# Tuning a minibinder against SdhE

Target, the FAD assembly factor SdhE from Alphaproteobacteria: MNDEITNLKKIIRYRSLYSGTKETDIIYKRIIIDKLDNLNKEELLLLSSLFNEISDNVIFNFLTKKSKPSIKYQDLINKLINET

Starting design, a 93-residue minibinder: QLLSLKDLGPVKDTPEGMFNFIAKLLKSKYSNAIYAAVVELEKEDPSVPDKAKDIIKSIGQGKKKFSEFSKEHKKVIKKIGRKAAKDLGLKVN

Here is the predicted structure of the unmutated complex.
Amino acid sequence: MNDEITNLKKIIRYRSLYSGTKETDIIYKRIIIDKLDNLNKEELLLLSSLFNEISDNVIFNFLTKKSKPSIKYQDLINKLINET
Amino acid sequence: QLLSLKDLGPVKDTPEGMFNFIAKLLKSKYSNAIYAAVVELEKEDPSVPDKAKDIIKSIGQGKKKFSEFSKEHKKVIKKIGRKAAKDLGLKVN
């Protein structure tokens, strides 16, 4: 059980660290990597789906509020941005 | 960017074939298979993540040819590519 969540966090961390462009590296660290421990299993699975379905350019636009994510991802993206 | 799963295979079962496969995979929506492979290989060899970081960034940024990787990095390239290909159900060789 702990191993499954740990593996999900590692996959997301490696995806965020290894695949970024110069523009996404800072955003991915601050918005995604630093907040992984605040996400439950369902949120981690949804984040993994985001990385699978959506390109880095589009994700960057969601995280910088240049475009609105679909309903599926809105709550997750809002939590990651952490405006409160 | 819009590479289908079909466009990714078949994959040659050589270190260079796996290098080419990883490069394609990084440009597709299936790239999480690479990172999942790193997580699984780390269980057997804790040195894999550090080597994989150098490999994946170098390939993704186009900074190294296959011939410029060390013998040890070429072994890791093959392991990552092979694991990712199998997990995606792609034919190897």

The site centers on a target helix carrying K10, I11, Y14 and R15, together with Y18 in the following loop. Binder helix 3 lies against this surface through Y35, A36, V38, V39 and E42, while its N32 reaches target N52. Binder helix 4 gathers P49, K53, I56 and K57 around target Y18.

All structures and binding effects here are computed rather than measured, and may be mistaken. Each variant is built on and compared with the baseline, the best design up to that point. Mutations always refer to the binder.

## 1. V39N

V39N weakens the modelled interaction. In the baseline, this helix 3 valine rests against target K10, I11 and Y14. With asparagine, the complex has no reliable predicted arrangement, so the new contacts are unknown. A polar amide is probably a poor substitute among largely nonpolar surfaces, where it gives up water with little in return.

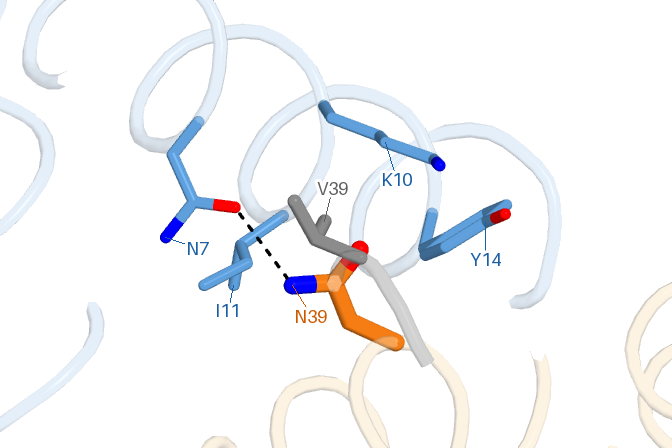
V39N beside target N7, K10, I11 and Y14, with the old side chain in gray, the new one in orange and target residues in blue. Here and below, any dashes link polar atoms that lie close in one sampled model; the text counts only contacts that most of the models share.

## 2. E42Q

With E42Q, the modelled interaction gets weaker. Binder E42, on helix 3, forms a salt bridge with target K10 and a hydrogen bond to target Y14. Glutamine has nearly the same shape and keeps the hydrogen bond, but it is neutral and loses the bridge. That points to the charge as the useful feature.

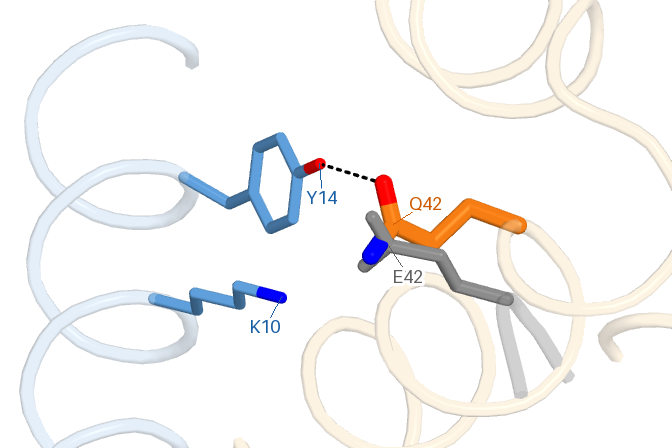
E42Q with target K10 and Y14.

## 3. K57G

K57G strengthens the modelled interaction and becomes the baseline. The lysine on helix 4 lies against target Y18, whereas glycine makes no lasting contact. A lost contact does not itself explain a gain, but removing the long side chain may let the helix settle more comfortably against the target loop.

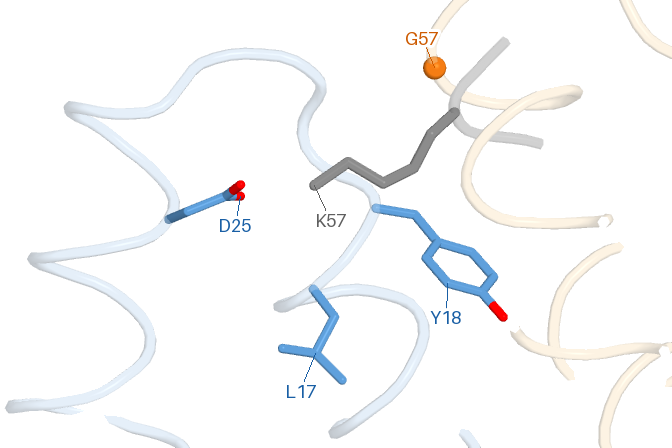
K57G near target L17, Y18 and D25.

## 4. G60R

The modelled interaction gets stronger with G60R, which is carried forward. Glycine at this helix 4 position has no persistent partner, while arginine reaches target D56 and forms a salt bridge. It also comes close to the positive charge of target R15, but the attraction apparently outweighs that repulsion. Arginine generally suits a helix better than glycine, which may help too.

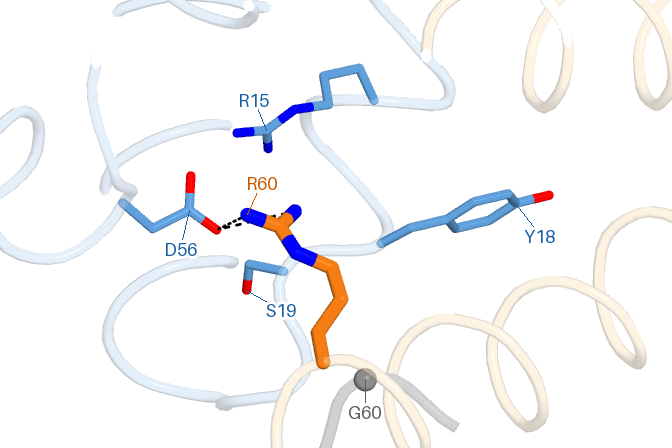
G60R among target R15, Y18, S19 and D56.

## 5. L2H/S31A/K63R/H73E

Together, L2H/S31A/K63R/H73E make the modelled interaction stronger, and all four join the baseline. Binder positions 2 and 73 have no sustained target contact before or after, and position 31 only grazes target N52 either way.

The visible change is in a binder loop, where K63 merely brushes target G20 but R63 hydrogen-bonds to its backbone. Arginine's guanidinium group is a good donor for such a bond, although this variant cannot assign the gain to any one mutation.

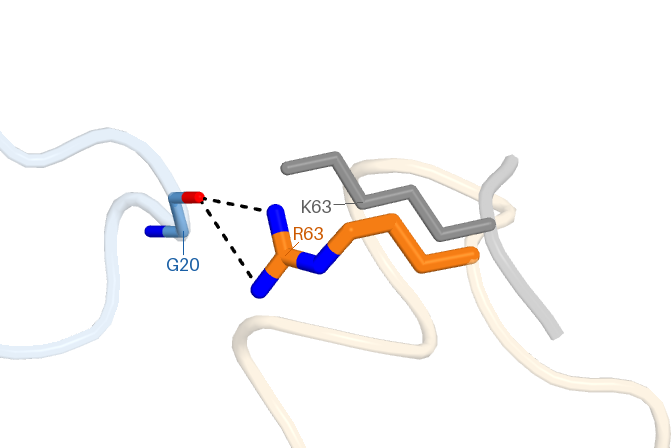
K63R next to target G20.

## 6. V39E

V39E leaves the modelled interaction much weaker. The valine's contacts with target K10, I11 and Y14 give way to a complex that cannot be placed with confidence. Although K10 might seem an inviting partner for glutamate, the position also faces I11 and an aromatic ring. As with asparagine, the likely problem is a polar group in a nonpolar patch, now with the added cost of burying a charge.

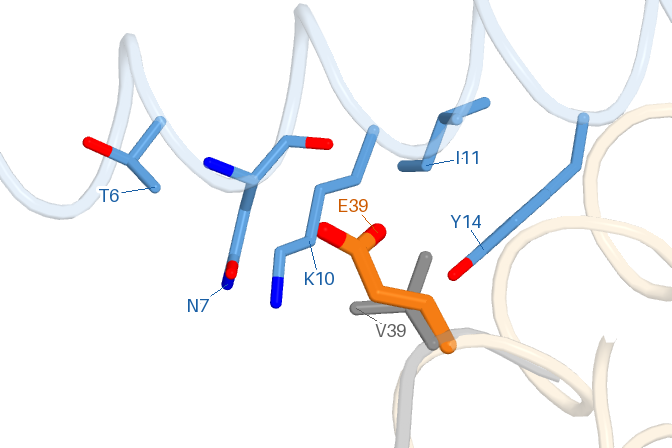
V39E, laid onto the baseline's pose, with target N7, K10, I11 and Y14.

## 7. Q61N

Q61N makes the modelled interaction weaker. In the baseline, Q61 on helix 4 hydrogen-bonds to the backbone of target S19 and lies along G20 and T21. Asparagine, one methylene shorter, bonds to the G20 backbone instead and loses the packing. The amide is the same, so glutamine's reach seems to be what suits this loop.

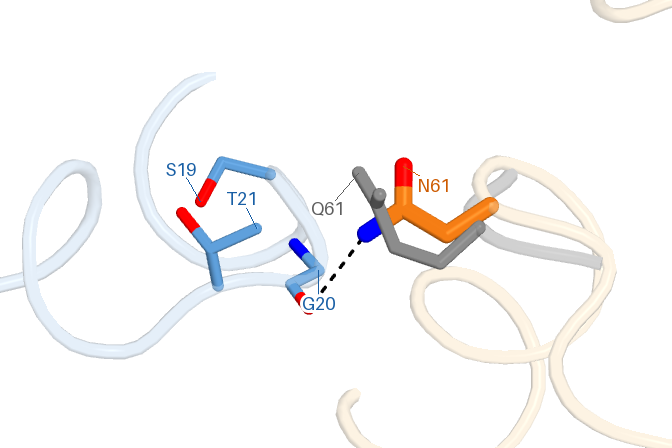
Q61N beside target S19, G20 and T21.

## 8. A52W/K53L/G57I/Q61N

The modelled interaction weakens sharply with A52W/K53L/G57I/Q61N, all on helix 4. In the baseline, binder A52 and K53 touch target Y18, K53 also forms a salt bridge with target D25, G57 skims Y18 and G20, and Q61 holds the S19 backbone.

No dependable binding mode emerges for the variant. Tryptophan and isoleucine may crowd Y18, leucine cannot form a salt bridge, and Q61N is already unfavorable alone. Their shares of the loss cannot be separated.

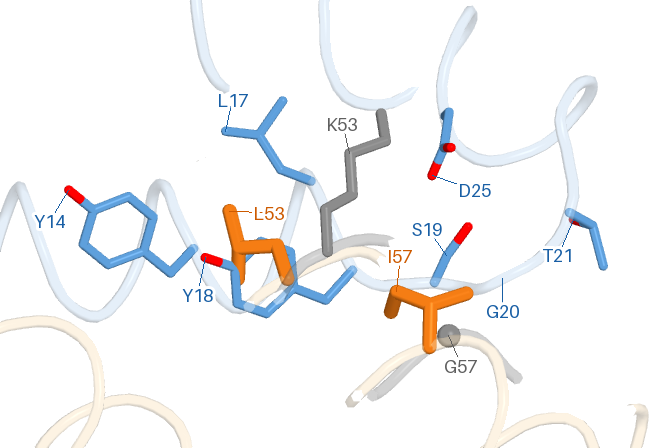
K53L and G57I, laid onto the baseline's pose, near target Y18, G20 and D25.

## 9. E42Q

On the updated baseline, E42Q again weakens the modelled interaction. Here binder E42 hydrogen-bonds to target Y14 without a steady salt bridge, and glutamine only brushes K10 and Y14. The hydrogen bond survives in variant 2 but not here, so the common factor is the missing negative charge, which may attract K10 even without direct pairing.

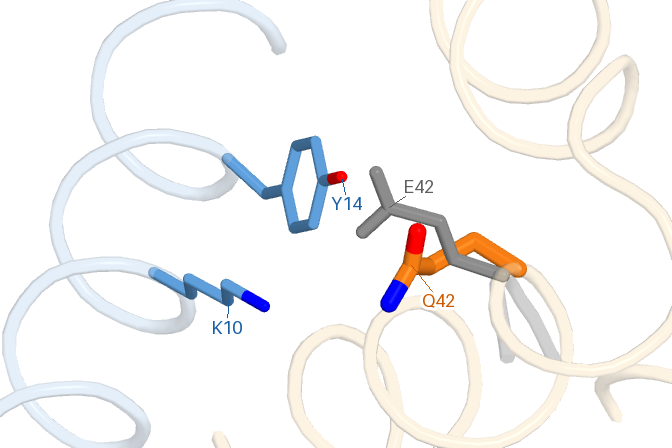
E42Q alongside target K10 and Y14.

## 10. A31S/A36K/V38I/Q61E

A31S/A36K/V38I/Q61E produces a much weaker modelled interaction. The helix 3 positions keep their target partners: 31 grazes N52, 36 meets I11, and 38 lies against Y14 and Y18.

Binder E61 still touches target G20 but loses the S19 hydrogen bond and the T21 contact. Unlike glutamine, a charged glutamate cannot donate a hydrogen bond to a backbone carbonyl. The salt bridges from binder K53 to target D25 and binder R60 to target D56 also disappear, suggesting a wider disturbance to which any of the mutations could contribute.

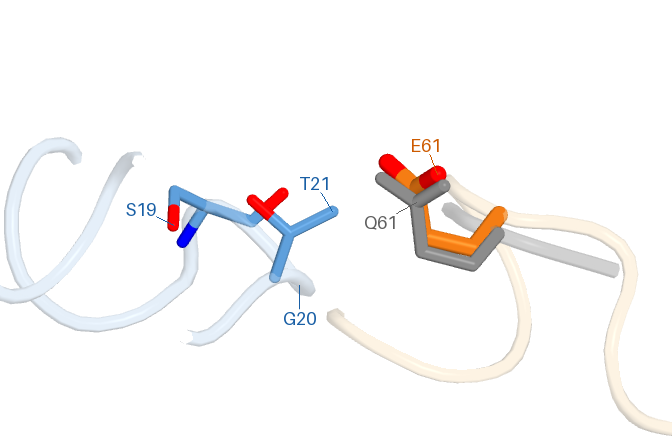
Q61E with target S19, G20 and T21.

## 11. P49S

P49S greatly weakens the modelled interaction. Like proline, serine at this helix 4 position touches target Y14 and makes a backbone hydrogen bond to target Y18, and binder E42 even gains packing against Y14. The contacts do not explain the loss. Proline's rigid ring may help hold the local backbone in shape, or offer the tyrosine a better nonpolar surface.

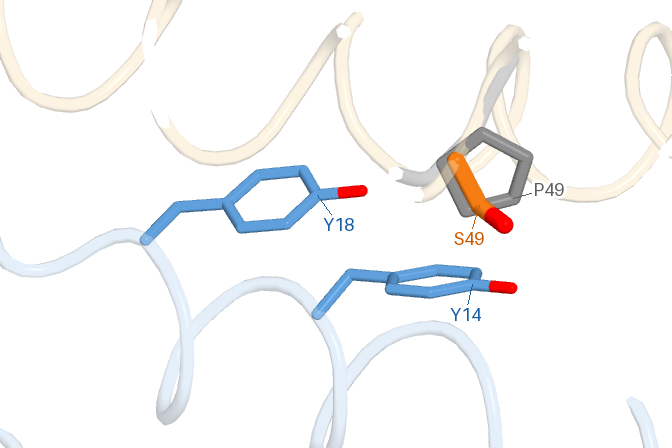
P49S beside target Y14 and Y18.

## 12. Y35F/V38I/E42A/R63K

With Y35F/V38I/E42A/R63K, the modelled interaction is far weaker. Binder F35 keeps the tyrosine's contacts with target I11, Y14, R15 and Y18, I38 keeps those of valine, and K63 still bonds to the target G20 backbone.

Alanine at 42 gives up both its negative charge and the hydrogen bond to Y14. Elsewhere, binder R60 gains contact with target S19, while K53 loses its bridge to target D25. The E42Q results make the lost charge a plausible contributor, but the conservative-looking mutations may also carry a cost.

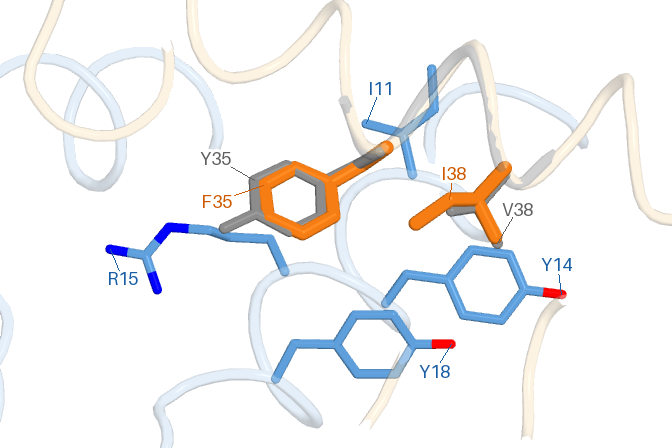
Y35F and V38I against target I11, Y14, R15 and Y18.

## 13. G57K

Restoring lysine with G57K weakens the modelled interaction. Where glycine hardly reaches target Y18 and G20, lysine lies against both and forms a salt bridge with target D25.

Its binder neighbors change as well: K53 loses its own bridge to D25, V38 loses contact with Y18, and Q61 shifts its hydrogen bond from target S19 to G20. The new contacts appear to displace better ones, in line with variant 3.

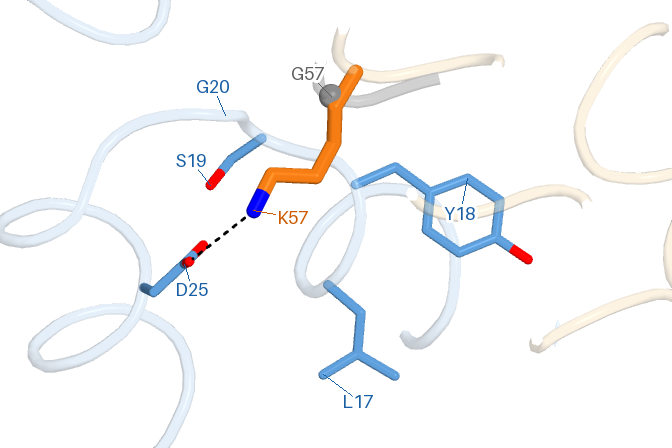
G57K near target Y18, S19, G20 and D25.

## 14. Y30R

Y30R leaves the modelled interaction essentially unchanged, and the baseline keeps its tyrosine. Both side chains at this binder loop position make only glancing contact with target N52. The position probably tolerates such different chemistry because it sits at the fringe of the interface.

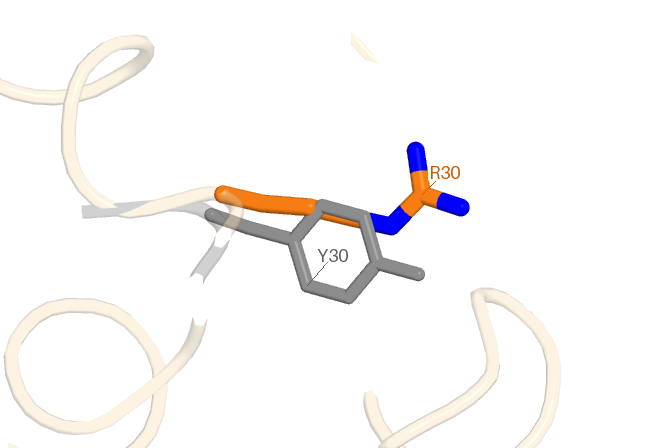
Y30R, with no target residue close enough to be drawn.

## 15. K29Q/N32Y/Y35W/R60Y

K29Q/N32Y/Y35W/R60Y sharply weakens the modelled interaction. In the baseline, the backbone of binder K29 bonds to target N52, and binder N32 bonds to target S48. Y35 fits among target I11, Y14, R15 and Y18, and R60 pairs with target D56.

The variant's placement on the target is too uncertain to read contacts from. Larger rings at 32 and 35 may overfill the interface, and tyrosine at 60 cannot keep the salt bridge, but none of these effects is isolated.

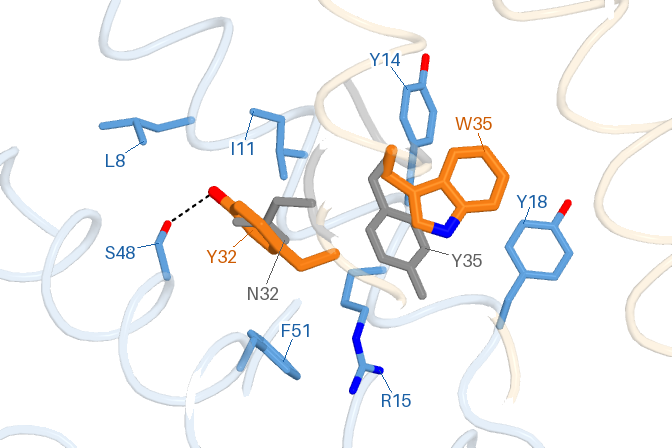
Y35W and N32Y, laid onto the baseline's pose, near target I11, Y14, R15, Y18 and S48.

## 16. G57E

The modelled interaction gets weaker with G57E. Unlike glycine, glutamate presses against target Y18 and G20 and bonds to the G20 backbone, but it also brings a negative charge near target D25. Binder K53 and R60 gain hydrogen bonds to the backbones of target L17 and S19, respectively. Meanwhile, binder V38 loses Y18, and Q61 loses its S19 bond and G20 packing.

Lysine and glutamate carry opposite charges yet both disturb V38 and Q61, suggesting that bulk is the shared problem at position 57.

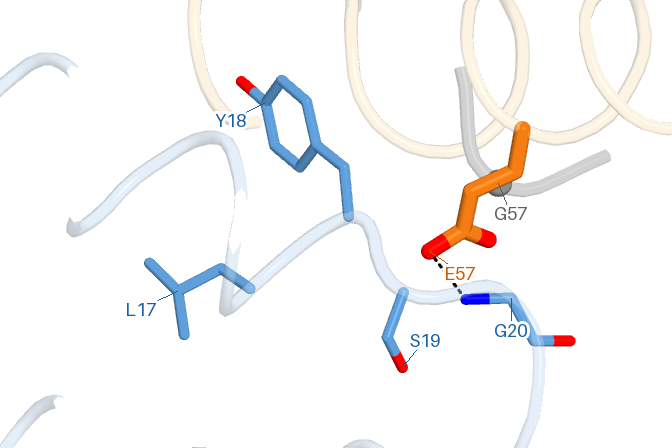
G57E beside target L17, Y18, S19 and G20.

## 17. E42D

E42D makes no appreciable difference to the modelled interaction, so glutamate stays. The shorter aspartate loses the hydrogen bond and only grazes target Y14, while binder K53 gains a bond to the target L17 backbone. That new bond may compensate, but the contrast with glutamine suggests that negative charge matters more at position 42 than the bond to Y14.

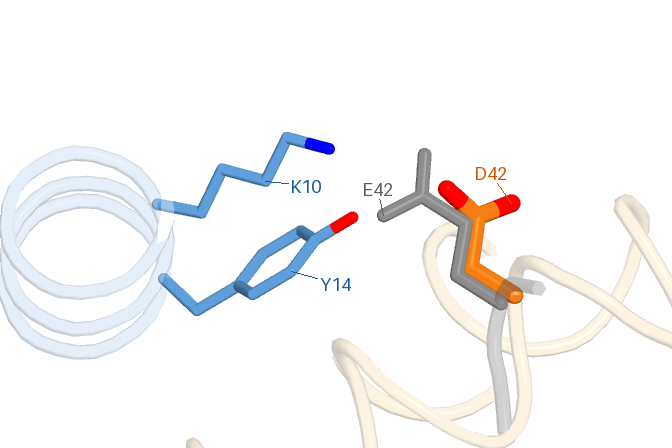
E42D with target K10 and Y14.

## 18. N32T/A52L/Q61T/R63H

N32T/A52L/Q61T/R63H gives a far weaker modelled interaction. Binder position 32 switches its hydrogen bond from target S48 to N52. Leucine at 52 touches target Y18 as alanine does, although binder V38 loses that contact.

Along the target loop, binder T61 retains only G20, giving up S19 and T21, and H63 has no lasting contact. These shorter side chains may be unable to reach the loop's backbone, though the mutations at 32 and 52 could share responsibility.

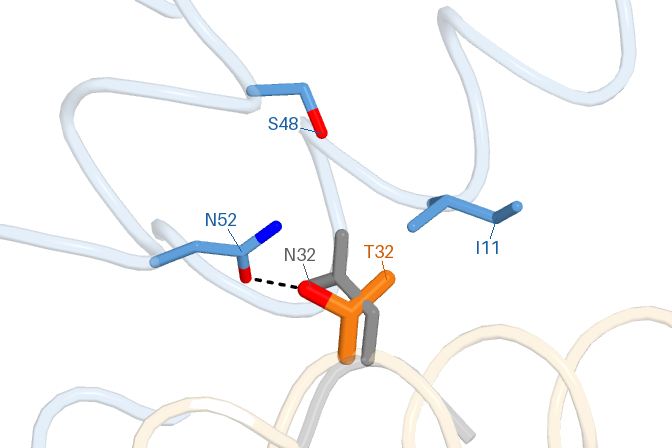
N32T near target I11, S48 and N52.

## 19. E42M/P49H/I56V/Q61N

The modelled interaction falls steeply with E42M/P49H/I56V/Q61N, and no trustworthy arrangement of the complex emerges. In the baseline, binder E42 and P49 engage target Y14, P49 and I56 engage Y18, and Q61 follows the loop from S19 to T21.

The variant removes the charge at 42, replaces the proline and shortens the side chains at 56 and 61. Earlier single mutations make losses at 42, 49 and 61 plausible, while the effect of I56V alone is unknown.

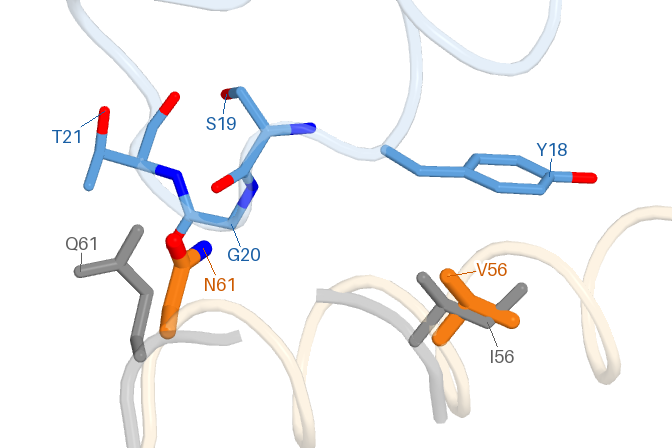
Q61N and I56V, laid onto the baseline's pose, with target Y18, S19, G20 and T21.

## The final design

The best design is variant 5, which carries L2H/S31A/K57G/G60R/K63R/H73E relative to the start. Its modelled interaction is far stronger than the starting design's, and its interface is predicted with confidence.

Final sequence: QHLSLKDLGPVKDTPEGMFNFIAKLLKSKYANAIYAAVVELEKEDPSVPDKAKDIIGSIRQGRKKFSEFSKEEKKVIKKIGRKAAKDLGLKVN

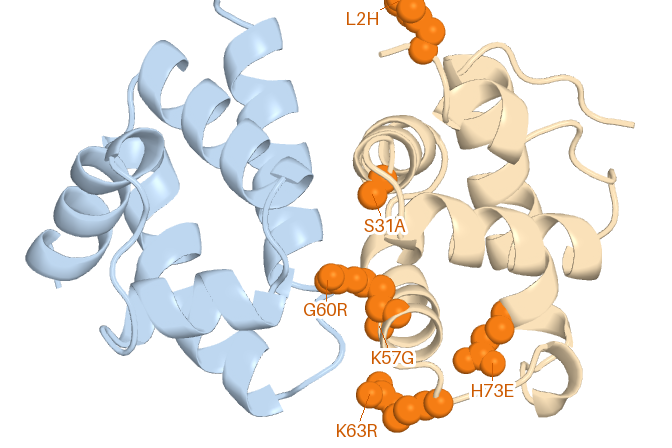
The whole final complex, with the target in pale blue, the binder in pale orange and side chains that differ from the start as orange spheres.

## What the predictions favor against SdhE

The predictions favor a close, largely nonpolar fit around target I11, Y14 and Y18. Binder Y35, A36, V38 and V39 supply it from helix 3, and P49, A52, K53 and I56 from helix 4. Single mutations support keeping nonpolar valine at 39 and proline at 49. The other positions in this group change only in combinations, so their individual needs are less certain.

Around this core, the favored binder has an acidic residue at 42 near target K10, and arginine at 60 to pair with target D56. Glutamine at 61 has the reach to follow target S19 to T21, and glycine at 57 appears to leave room for that fit. Binder K53 pairs with target D25, while K29, N32 and R63 add hydrogen bonds to target N52, S48 and G20, respectively, though none of these is tested alone.

The changes to avoid, according to the predictions, are polar or charged residues at 39, loss of the charge at 42, replacement of P49, long side chains at 57 and a shorter one at 61. Near target Y18 and G20 especially, an added contact should be weighed against the neighboring contacts it displaces.